# Binding a fish immunoglobulin V-set domain

A tyrosine sits beside an isoleucine on a loop of this target, flanked by lysine and aspartates. The target is an immunoglobulin V-set domain-containing protein from percomorph fishes, and its partner here is an 88-residue minibinder.

Target sequence: LKCMYLFFAFFFLSLQLKCDRTQITVHVGGEFVLCCTYNTDNFLFSKKYWCRGSSHRTCEVLADSETKTRQRWTVADATRRGLFIKVTGLRFEDAGMYWVGIDKIYADVMTSVEVVVTEGMIKYVSVLFGHGVDNCESGAAPGIFGWGS

Starting binder: NNDSSESDIGLSYPERMRAKRKRLPRILENSKRMIKQGVAGKQGASPEAQAEYAYLLRKLAYLLQRLKANPGDKATAEELAWTYRRAQ

Predicted starting complex, target first:
Amino acid sequence: LKCMYLFFAFFFLSLQLKCDRTQITVHVGGEFVLCCTYNTDNFLFSKKYWCRGSSHRTCEVLADSETKTRQRWTVADATRRGLFIKVTGLRFEDAGMYWVGIDKIYADVMTSVEVVVTEGMIKYVSVLFGHGVDNCESGAAPGIFGWGS
Amino acid sequence: NNDSSESDIGLSYPERMRAKRKRLPRILENSKRMIKQGVAGKQGASPEAQAEYAYLLRKLAYLLQRLKANPGDKATAEELAWTYRRAQ
Repeated sequence: LKCMYLFFAFFFLSLQLKCDRTQITVHVGGEFVLCCTYNTDNFLFSKKYWCRGSSHRTCEVLADSETKTRQRWTVADATRRGLFIKVTGLRFEDAGMYWVGIDKIYADVMTSVEVVVTEGMIKYVSVLFGHGVDNCESGAAPGIFGWGS
Repeated sequence: NNDSSESDIGLSYPERMRAKRKRLPRILENSKRMIKQGVAGKQGASPEAQAEYAYLLRKLAYLLQRLKANPGDKATAEELAWTYRRAQ
């Protein structure tokens, strides 16, 4: 009986809100979009939010689905198509723990997401262009599955 | 409404929980006002939207009575809040 309660609680929590990643790695200056799904039967009209902090008890709300975009943060609730969190212009100080949450009168439904920010990529296009011109002409088109356009 | 947005920006979970305790009374008062106003509150909406709004107002009235009879009923309070949000 105790195991059945824990199983049902775990099962219901996983159905209430789930994101496509629990960790996001992004370059400095880069951006990401996190896609989450939630139980639309229960939360279709609930406010959803993006919150920063080491735990759900310490996080600070940065943006929500009513404001949609605040500064570099966007929370877009597309209902059955998904709940989208977009963050742009990533900085090293943005690294850390975040939470996606659904507002309730009592205990909110929340799930954690870790954001890792790395050095930017060095563009090697000009160097590769000098060395790989033959390869691009011979093979690049087949990899795109184009009709020769 | 315009007054209800943005109050949680920058708040921690404990701060949001304190604010939530004040939200339920406000939702109850607003729901009572909406019920008294009736579908006139959505006077510019399509007939289908007005019909849905009327249904939501009836549901709010029912949930208010249930909560009045049992103020500690968290499930009813959550359903009332959800219904209120749907009616916005």

None of these binders has been made or tested, so every structure and outcome is a prediction. Each candidate is compared with the parent, the best design so far. Mutated residues always belong to the binder.

## 1. W82→N

How would you characterise binding after W82→N?

It is predicted to improve. In helix 3, W82 lies against the target's N42 and F45 and hydrogen-bonds to the N42 backbone, whereas asparagine only grazes D41 and N42. A small polar group may suit this polar edge, though the contacts alone do not explain the gain. This candidate becomes the parent.

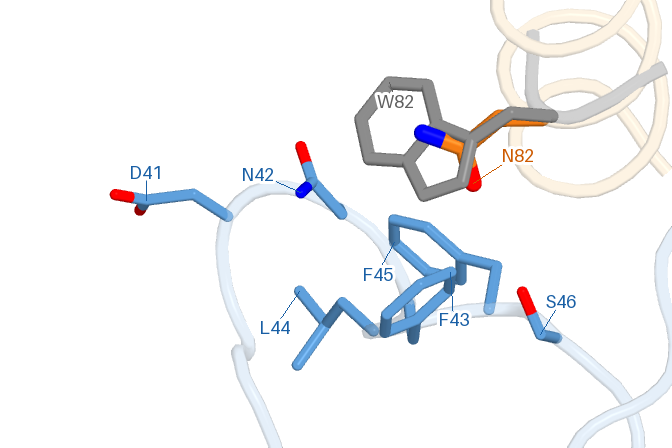
W82→N beside the target's D41, N42 and F45, with the old side chain gray, the new one orange and the target blue. Each close-up shows one of several predicted models, with close polar atoms joined by dashes; some don't hold up in repeat predictions, and the text doesn't count them.

## 2. E78→G

Should I expect E78→G to leave binding intact, or change it?

Expect a large change for the worse. E78, in helix 3, nestles against the target's K104, I105 and Y106 and hydrogen-bonds to the backbone of the latter two. Glycine keeps only a faint touch on I105, so it probably removes an anchor, and may also loosen the helix.

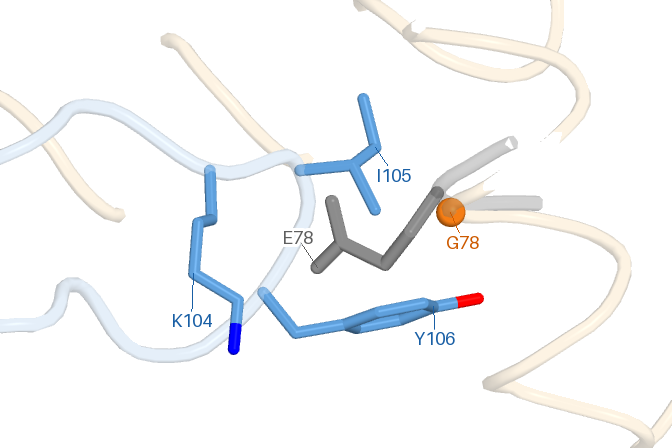
E78→G beside the target's K104, I105 and Y106.

## 3. S4→R + D8→F

If S4→R + D8→F went into the binder, would the complex be more or less stable?

More stable, in the model. In the N-terminal loop, S4 has no lasting partner, while arginine just reaches the target's E66. D8 forms a salt bridge with the target's K47 but sits near the like-charged D103; phenylalanine brushes both, along with V61. The binder's R23 loses contact with the target's I105. Relieved repulsion could help, but neither mutation can be credited alone. Both carry forward.

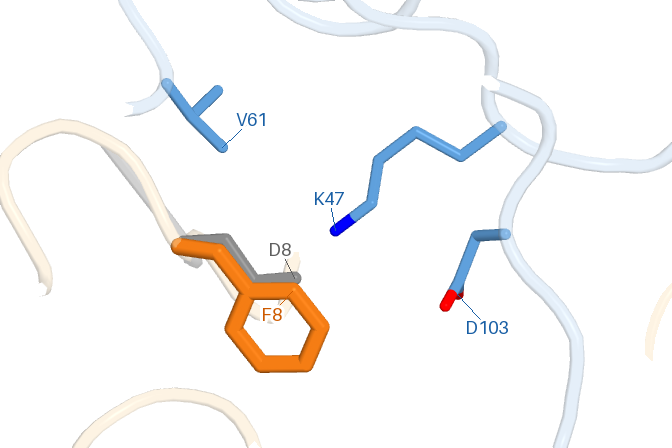
D8→F near the target's K47, V61 and D103.

## 4. E6→D

How would E6→D change the binder's engagement with the target?

Predicted engagement stays about the same. This loop position hydrogen-bonds to the target's K47 through its own backbone, which aspartate does equally well. The parent stays.

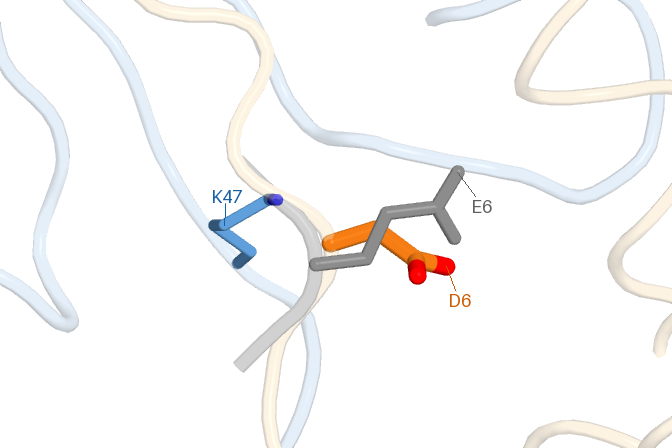
E6→D next to the target's K47.

## 5. Y13→A + E78→N

Could you help me understand how Y13→A + E78→N affects recognition?

Recognition is predicted to suffer. In helix 1, Y13 rests on the target's R57, and alanine meets T58 instead. N78 keeps the hydrogen bonds to the target's I105 and Y106 backbone but no longer packs against I105. The binder's K20 also loses its bond to the target's K104 backbone. Either mutation could be responsible.

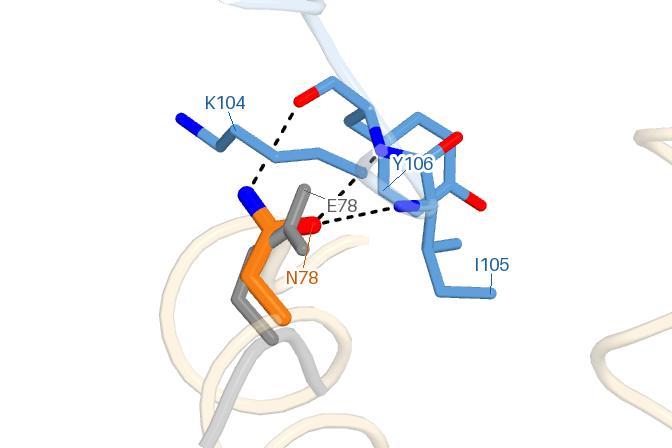
E78→N alongside the target's K104, I105 and Y106.

## 6. E6→S + Y13→W

Would you expect E6→S + Y13→W to destabilise the complex?

No, computed stability is essentially unchanged. Serine preserves the backbone bond to the target's K47. Tryptophan keeps tyrosine's contact with the target's R57, adds a hydrogen bond to its backbone and reaches T58. These additions bring the pair no net gain, and the parent stays.

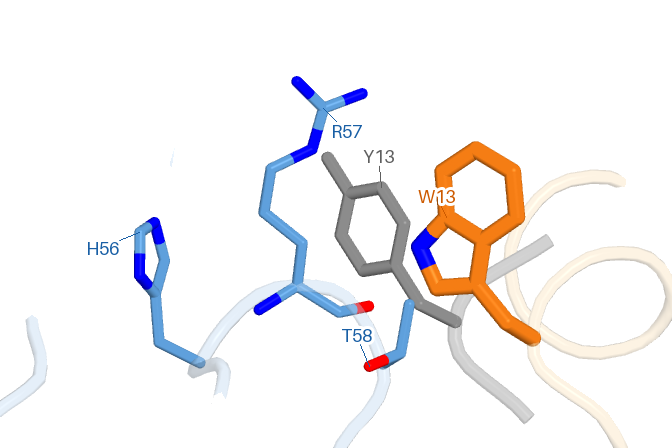
Y13→W by the target's H56, R57 and T58.

## 7. K74→M

What is the binding outcome of K74→M?

Predicted binding is impaired. Both lysine and methionine lie against the target's Y106 from helix 3, so the contacts offer no explanation. Lysine's positive charge may favor the aromatic ring or steady the binder itself.

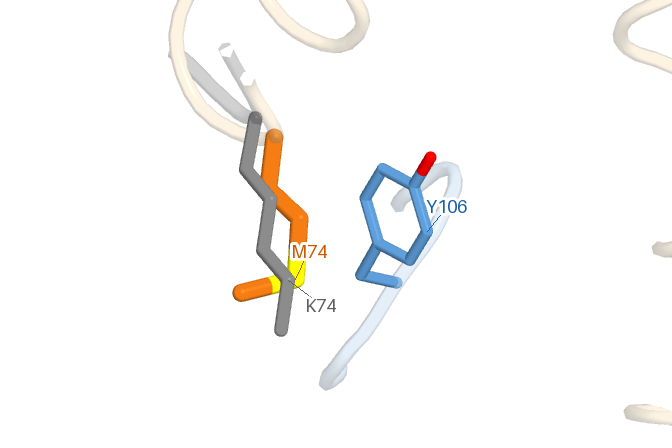
K74→M against the target's Y106.

## 8. S5→D

Should I expect S5→D to preserve binding, or alter it?

Expect binding to be roughly preserved. S5, in the N-terminal loop, only skims the target's E66, and aspartate finds no regular partner. The binder's R23 regains contact with the target's I105, but the parent stays.

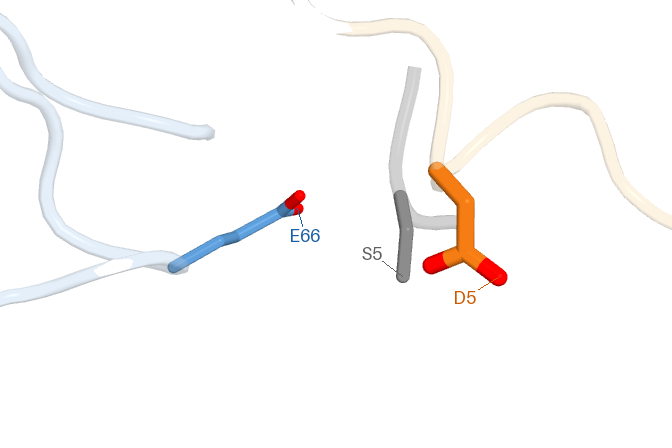
S5→D near the target's E66.

## 9. R23→W

With R23→W in the binder, would the complex be more or less stable?

It is predicted to be more stable. R23, in helix 1, forms a salt bridge with the target's D103 and a hydrogen bond to the K104 backbone. Tryptophan trades these for packing against D103 and I105, and covering the nonpolar isoleucine plausibly repays the loss.

Elsewhere, the binder's R4 gains hydrogen bonds to the target's F45 and K47, and its F8 settles against the target's D103, while its L24 eases away from the target's I105. This candidate becomes the parent.

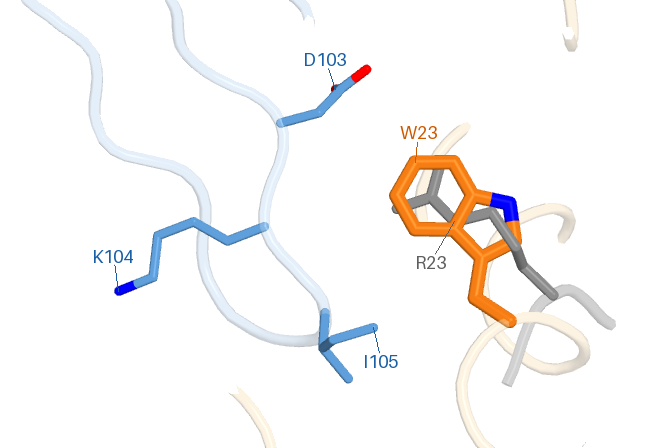
R23→W beside the target's D103, K104 and I105.

## 10. A77→I

What would A77→I do to engagement with the target?

It weakens modelled engagement. A77, in helix 3, lies against the target's Y106, and isoleucine reaches I105 as well. However, the binder's R4 loses its backbone bond to the target's K47 and its packing against E66. The added bulk may shift how the binder sits.

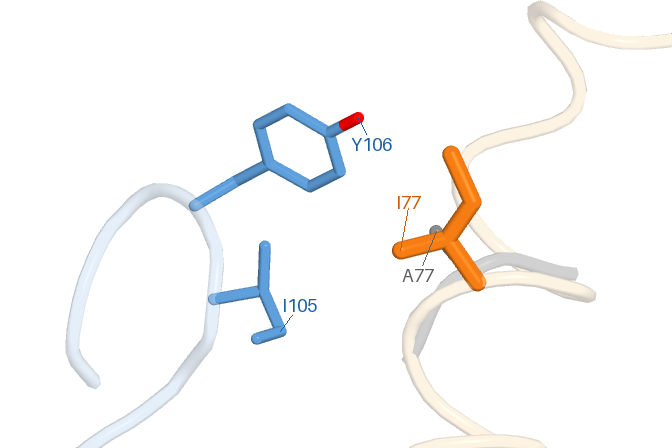
A77→I facing the target's I105 and Y106.

## 11. E78→Y

I wonder, how does E78→Y affect recognition of the target?

Predicted recognition suffers badly. The model cannot place this binder reliably, so its new contacts are unknown. A bulky ring probably cannot reproduce glutamate's close fit and hydrogen bonds along the target's I105 and Y106 backbone.

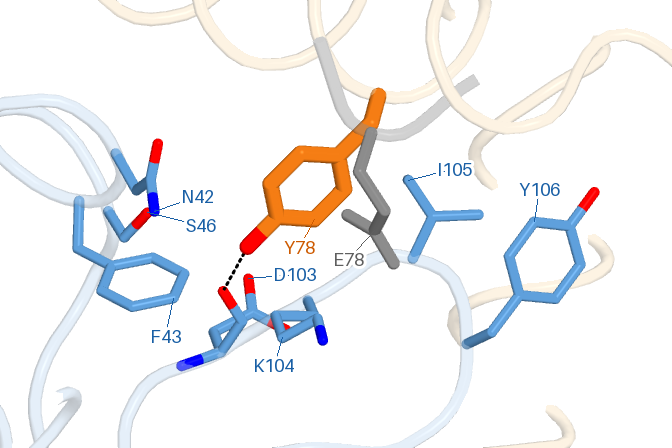
E78→Y with the target's K104, I105, Y106 and surrounding residues.

## 12. E78→M

Would you expect E78→M to destabilise the complex?

Yes, severely, according to the prediction, and again no dependable binding arrangement emerges. Methionine is close to glutamate in size but is a poor hydrogen-bond acceptor. Together with the glycine and tyrosine results, this suggests that the target's loop needs a polar partner that fits.

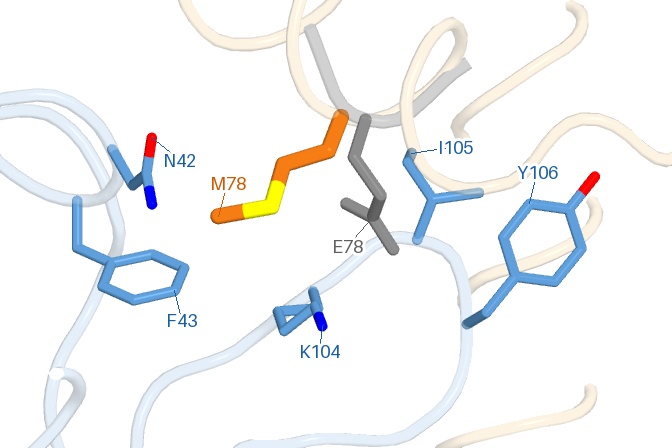
E78→M, overlaid on the parent's pose, near the target's K104, I105 and Y106.

## 13. K20→L

How would you describe binding after K20→L?

It is predicted to be greatly impaired, with the binder's placement left uncertain. From helix 1, K20 forms salt bridges with the target's D103 and D108 and hydrogen-bonds to the K104 backbone. Leucine can do none of this, and would probably leave the aspartates facing a greasy group.

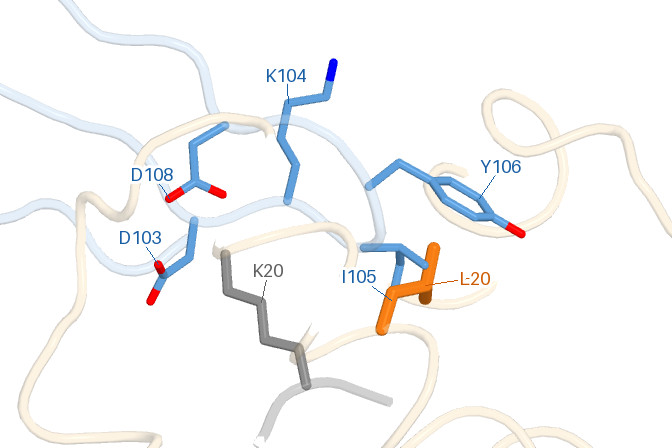
K20→L, overlaid on the parent's pose, by the target's D103, K104 and D108.

## 14. W23→N + R86→F

Should I expect binding to stay intact with W23→N + R86→F?

No, expect it to become far worse. Asparagine gives up tryptophan's packing against the target's D103 and hardly reaches I105. In helix 3, F86 keeps arginine's contact with the target's F45 and adds L44.

The binder's F8 gains contact with the target's K47 and V61, and its L24 with the target's I105. Its R4, though, loses hydrogen bonds to the target's F45 and K47 and packing against E66. Losing the tryptophan is a plausible cause, but the mutations are not separated.

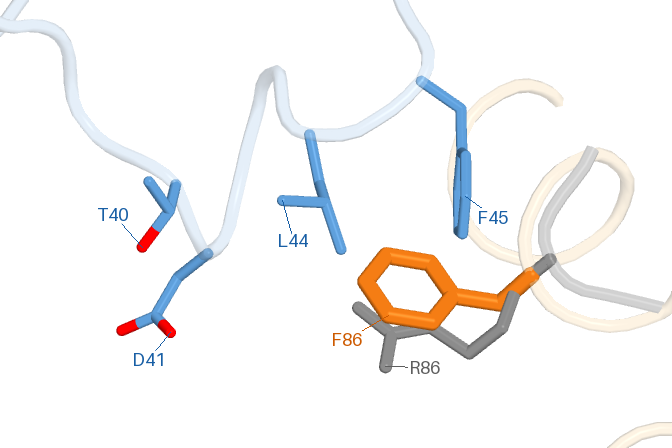
R86→F near the target's L44 and F45.

## 15. M17→I

If the binder carried M17→I, would the complex gain or lose stability?

It loses stability in the model. M17 reaches from helix 1 to the target's Y106, and the shorter, branched isoleucine apparently falls short. The binder's R4 also loses its hydrogen bonds to the target's F45 and K47 and its packing against E66.

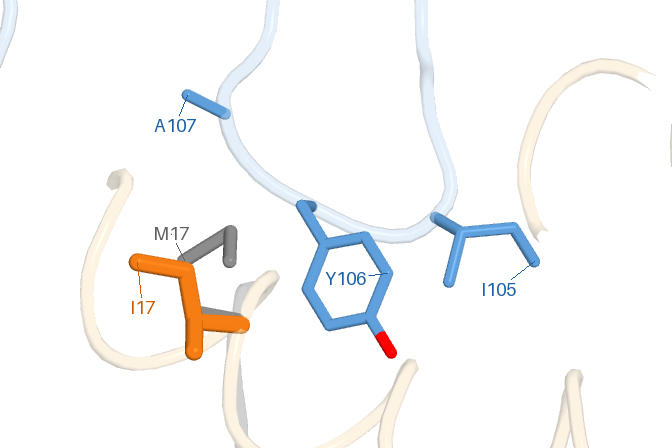
M17→I near the target's I105, Y106 and A107.

## 16. S12→W + Y13→E

How would S12→W + Y13→E change engagement?

Predicted engagement weakens sharply, and no trustworthy pose is found. S12, in the loop, lightly borders the target's R57 through E60. In this parent, Y13 fits among the target's H56, R57, D108 and M110, with hydrogen bonds to the R57 and D108 backbone. Tryptophan might crowd the interface, or glutamate might fill the ring's space poorly and repel the target's D108.

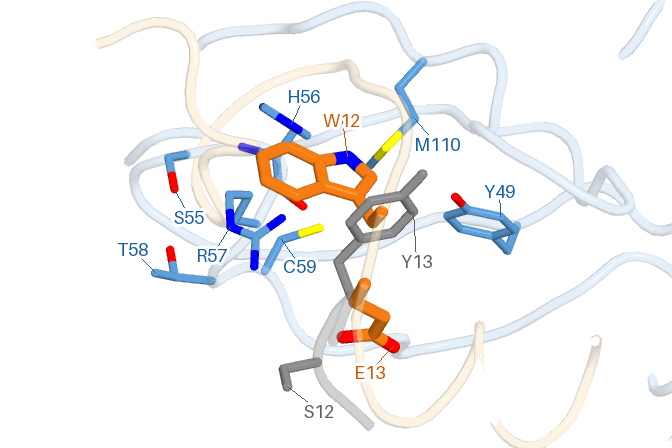
S12→W + Y13→E, overlaid on the parent's pose, near the target's H56, R57, T58 and M110.

## 17. E6→M + F8→Y

Can you explain the effect of E6→M + F8→Y on recognition?

Recognition is predicted to suffer greatly. Methionine keeps the backbone bond to the target's K47, and tyrosine keeps phenylalanine's contact with D103 while adding V61. The binder's R4 again loses its hydrogen bonds to the target's F45 and K47 and its packing against E66. The loop may have shifted, but the local contacts do not show why.

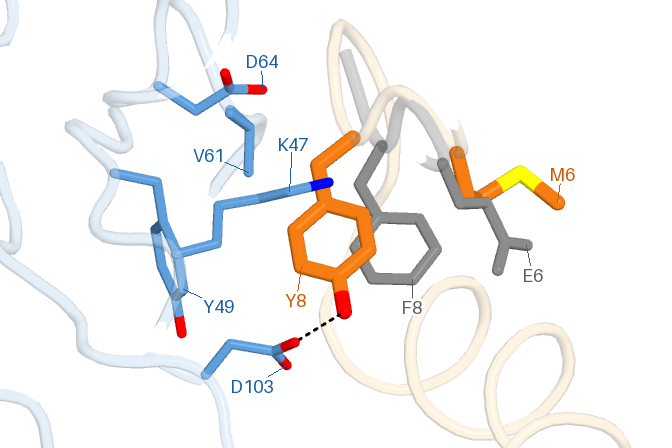
E6→M + F8→Y among the target's K47, V61 and D103.

## 18. L11→V + L24→S

Would you expect L11→V + L24→S to destabilise the complex?

Yes, the predicted loss is large, and the binder's position becomes uncertain. L11, in the loop, pairs backbone to backbone with the target's V61, while L24 in helix 1 only brushes the target's I105 and Y106. Neither side chain does much at the interface, so the leucines may instead support the binder's shape. Their separate effects are unknown.

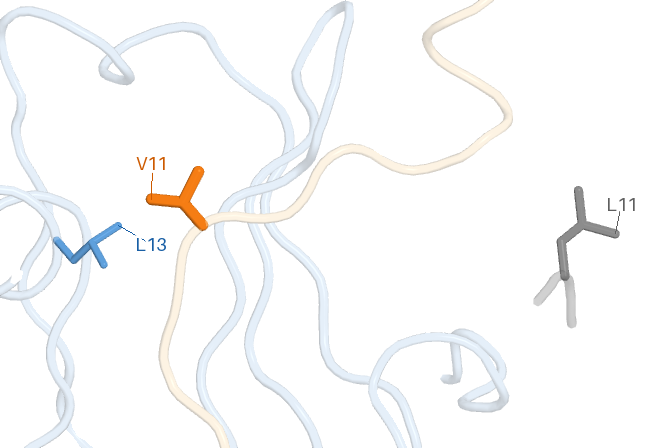
L11→V, overlaid on the parent's pose, with the target's L13.

## What does this target want from a binder?

The best design is candidate 9, carrying S4→R + D8→F + R23→W + W82→N. Its predicted binding is far better than that of the starting binder, and its interface is modelled with confidence.

Final binder: NNDRSESFIGLSYPERMRAKRKWLPRILENSKRMIKQGVAGKQGASPEAQAEYAYLLRKLAYLLQRLKANPGDKATAEELANTYRRAQ

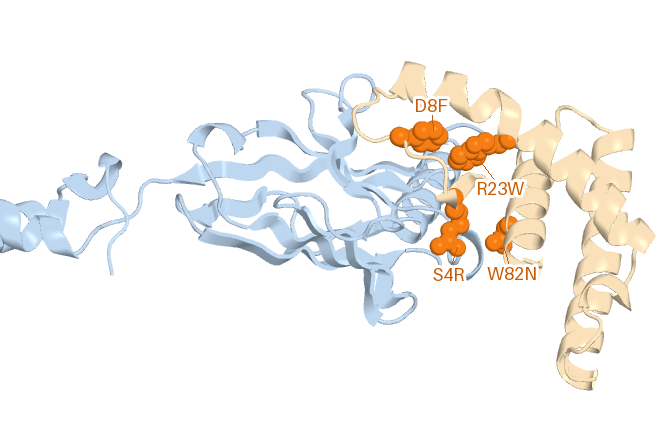
The final complex, with the target pale blue, the binder pale orange and the side chains that differ from the start as orange spheres.

The predictions favor a binder that grips the target's D103–D108 loop with both polar and nonpolar groups. Binder position 78 wants glutamate to bond with that loop's backbone, and position 20 wants lysine to pair with its aspartates. The binder's W23 covers the target's I105, while a long M17, a charged K74 and a small A77 surround the target's Y106.

Beyond that loop, the predictions favor an aromatic ring at binder position 13 against the target's R57, and asparagine over tryptophan at binder position 82. The binder's G10 and L11 pair with the target's V61 backbone, and its R4 and F8 are favored as a pair. Binder positions 5 and 6 tolerate the small polar replacements tried.

Avoid nonpolar replacements at binder positions 20 and 78, extra bulk at 77, and changes that loosen R4, which accompany several predicted losses. Added contacts do not by themselves make a better design.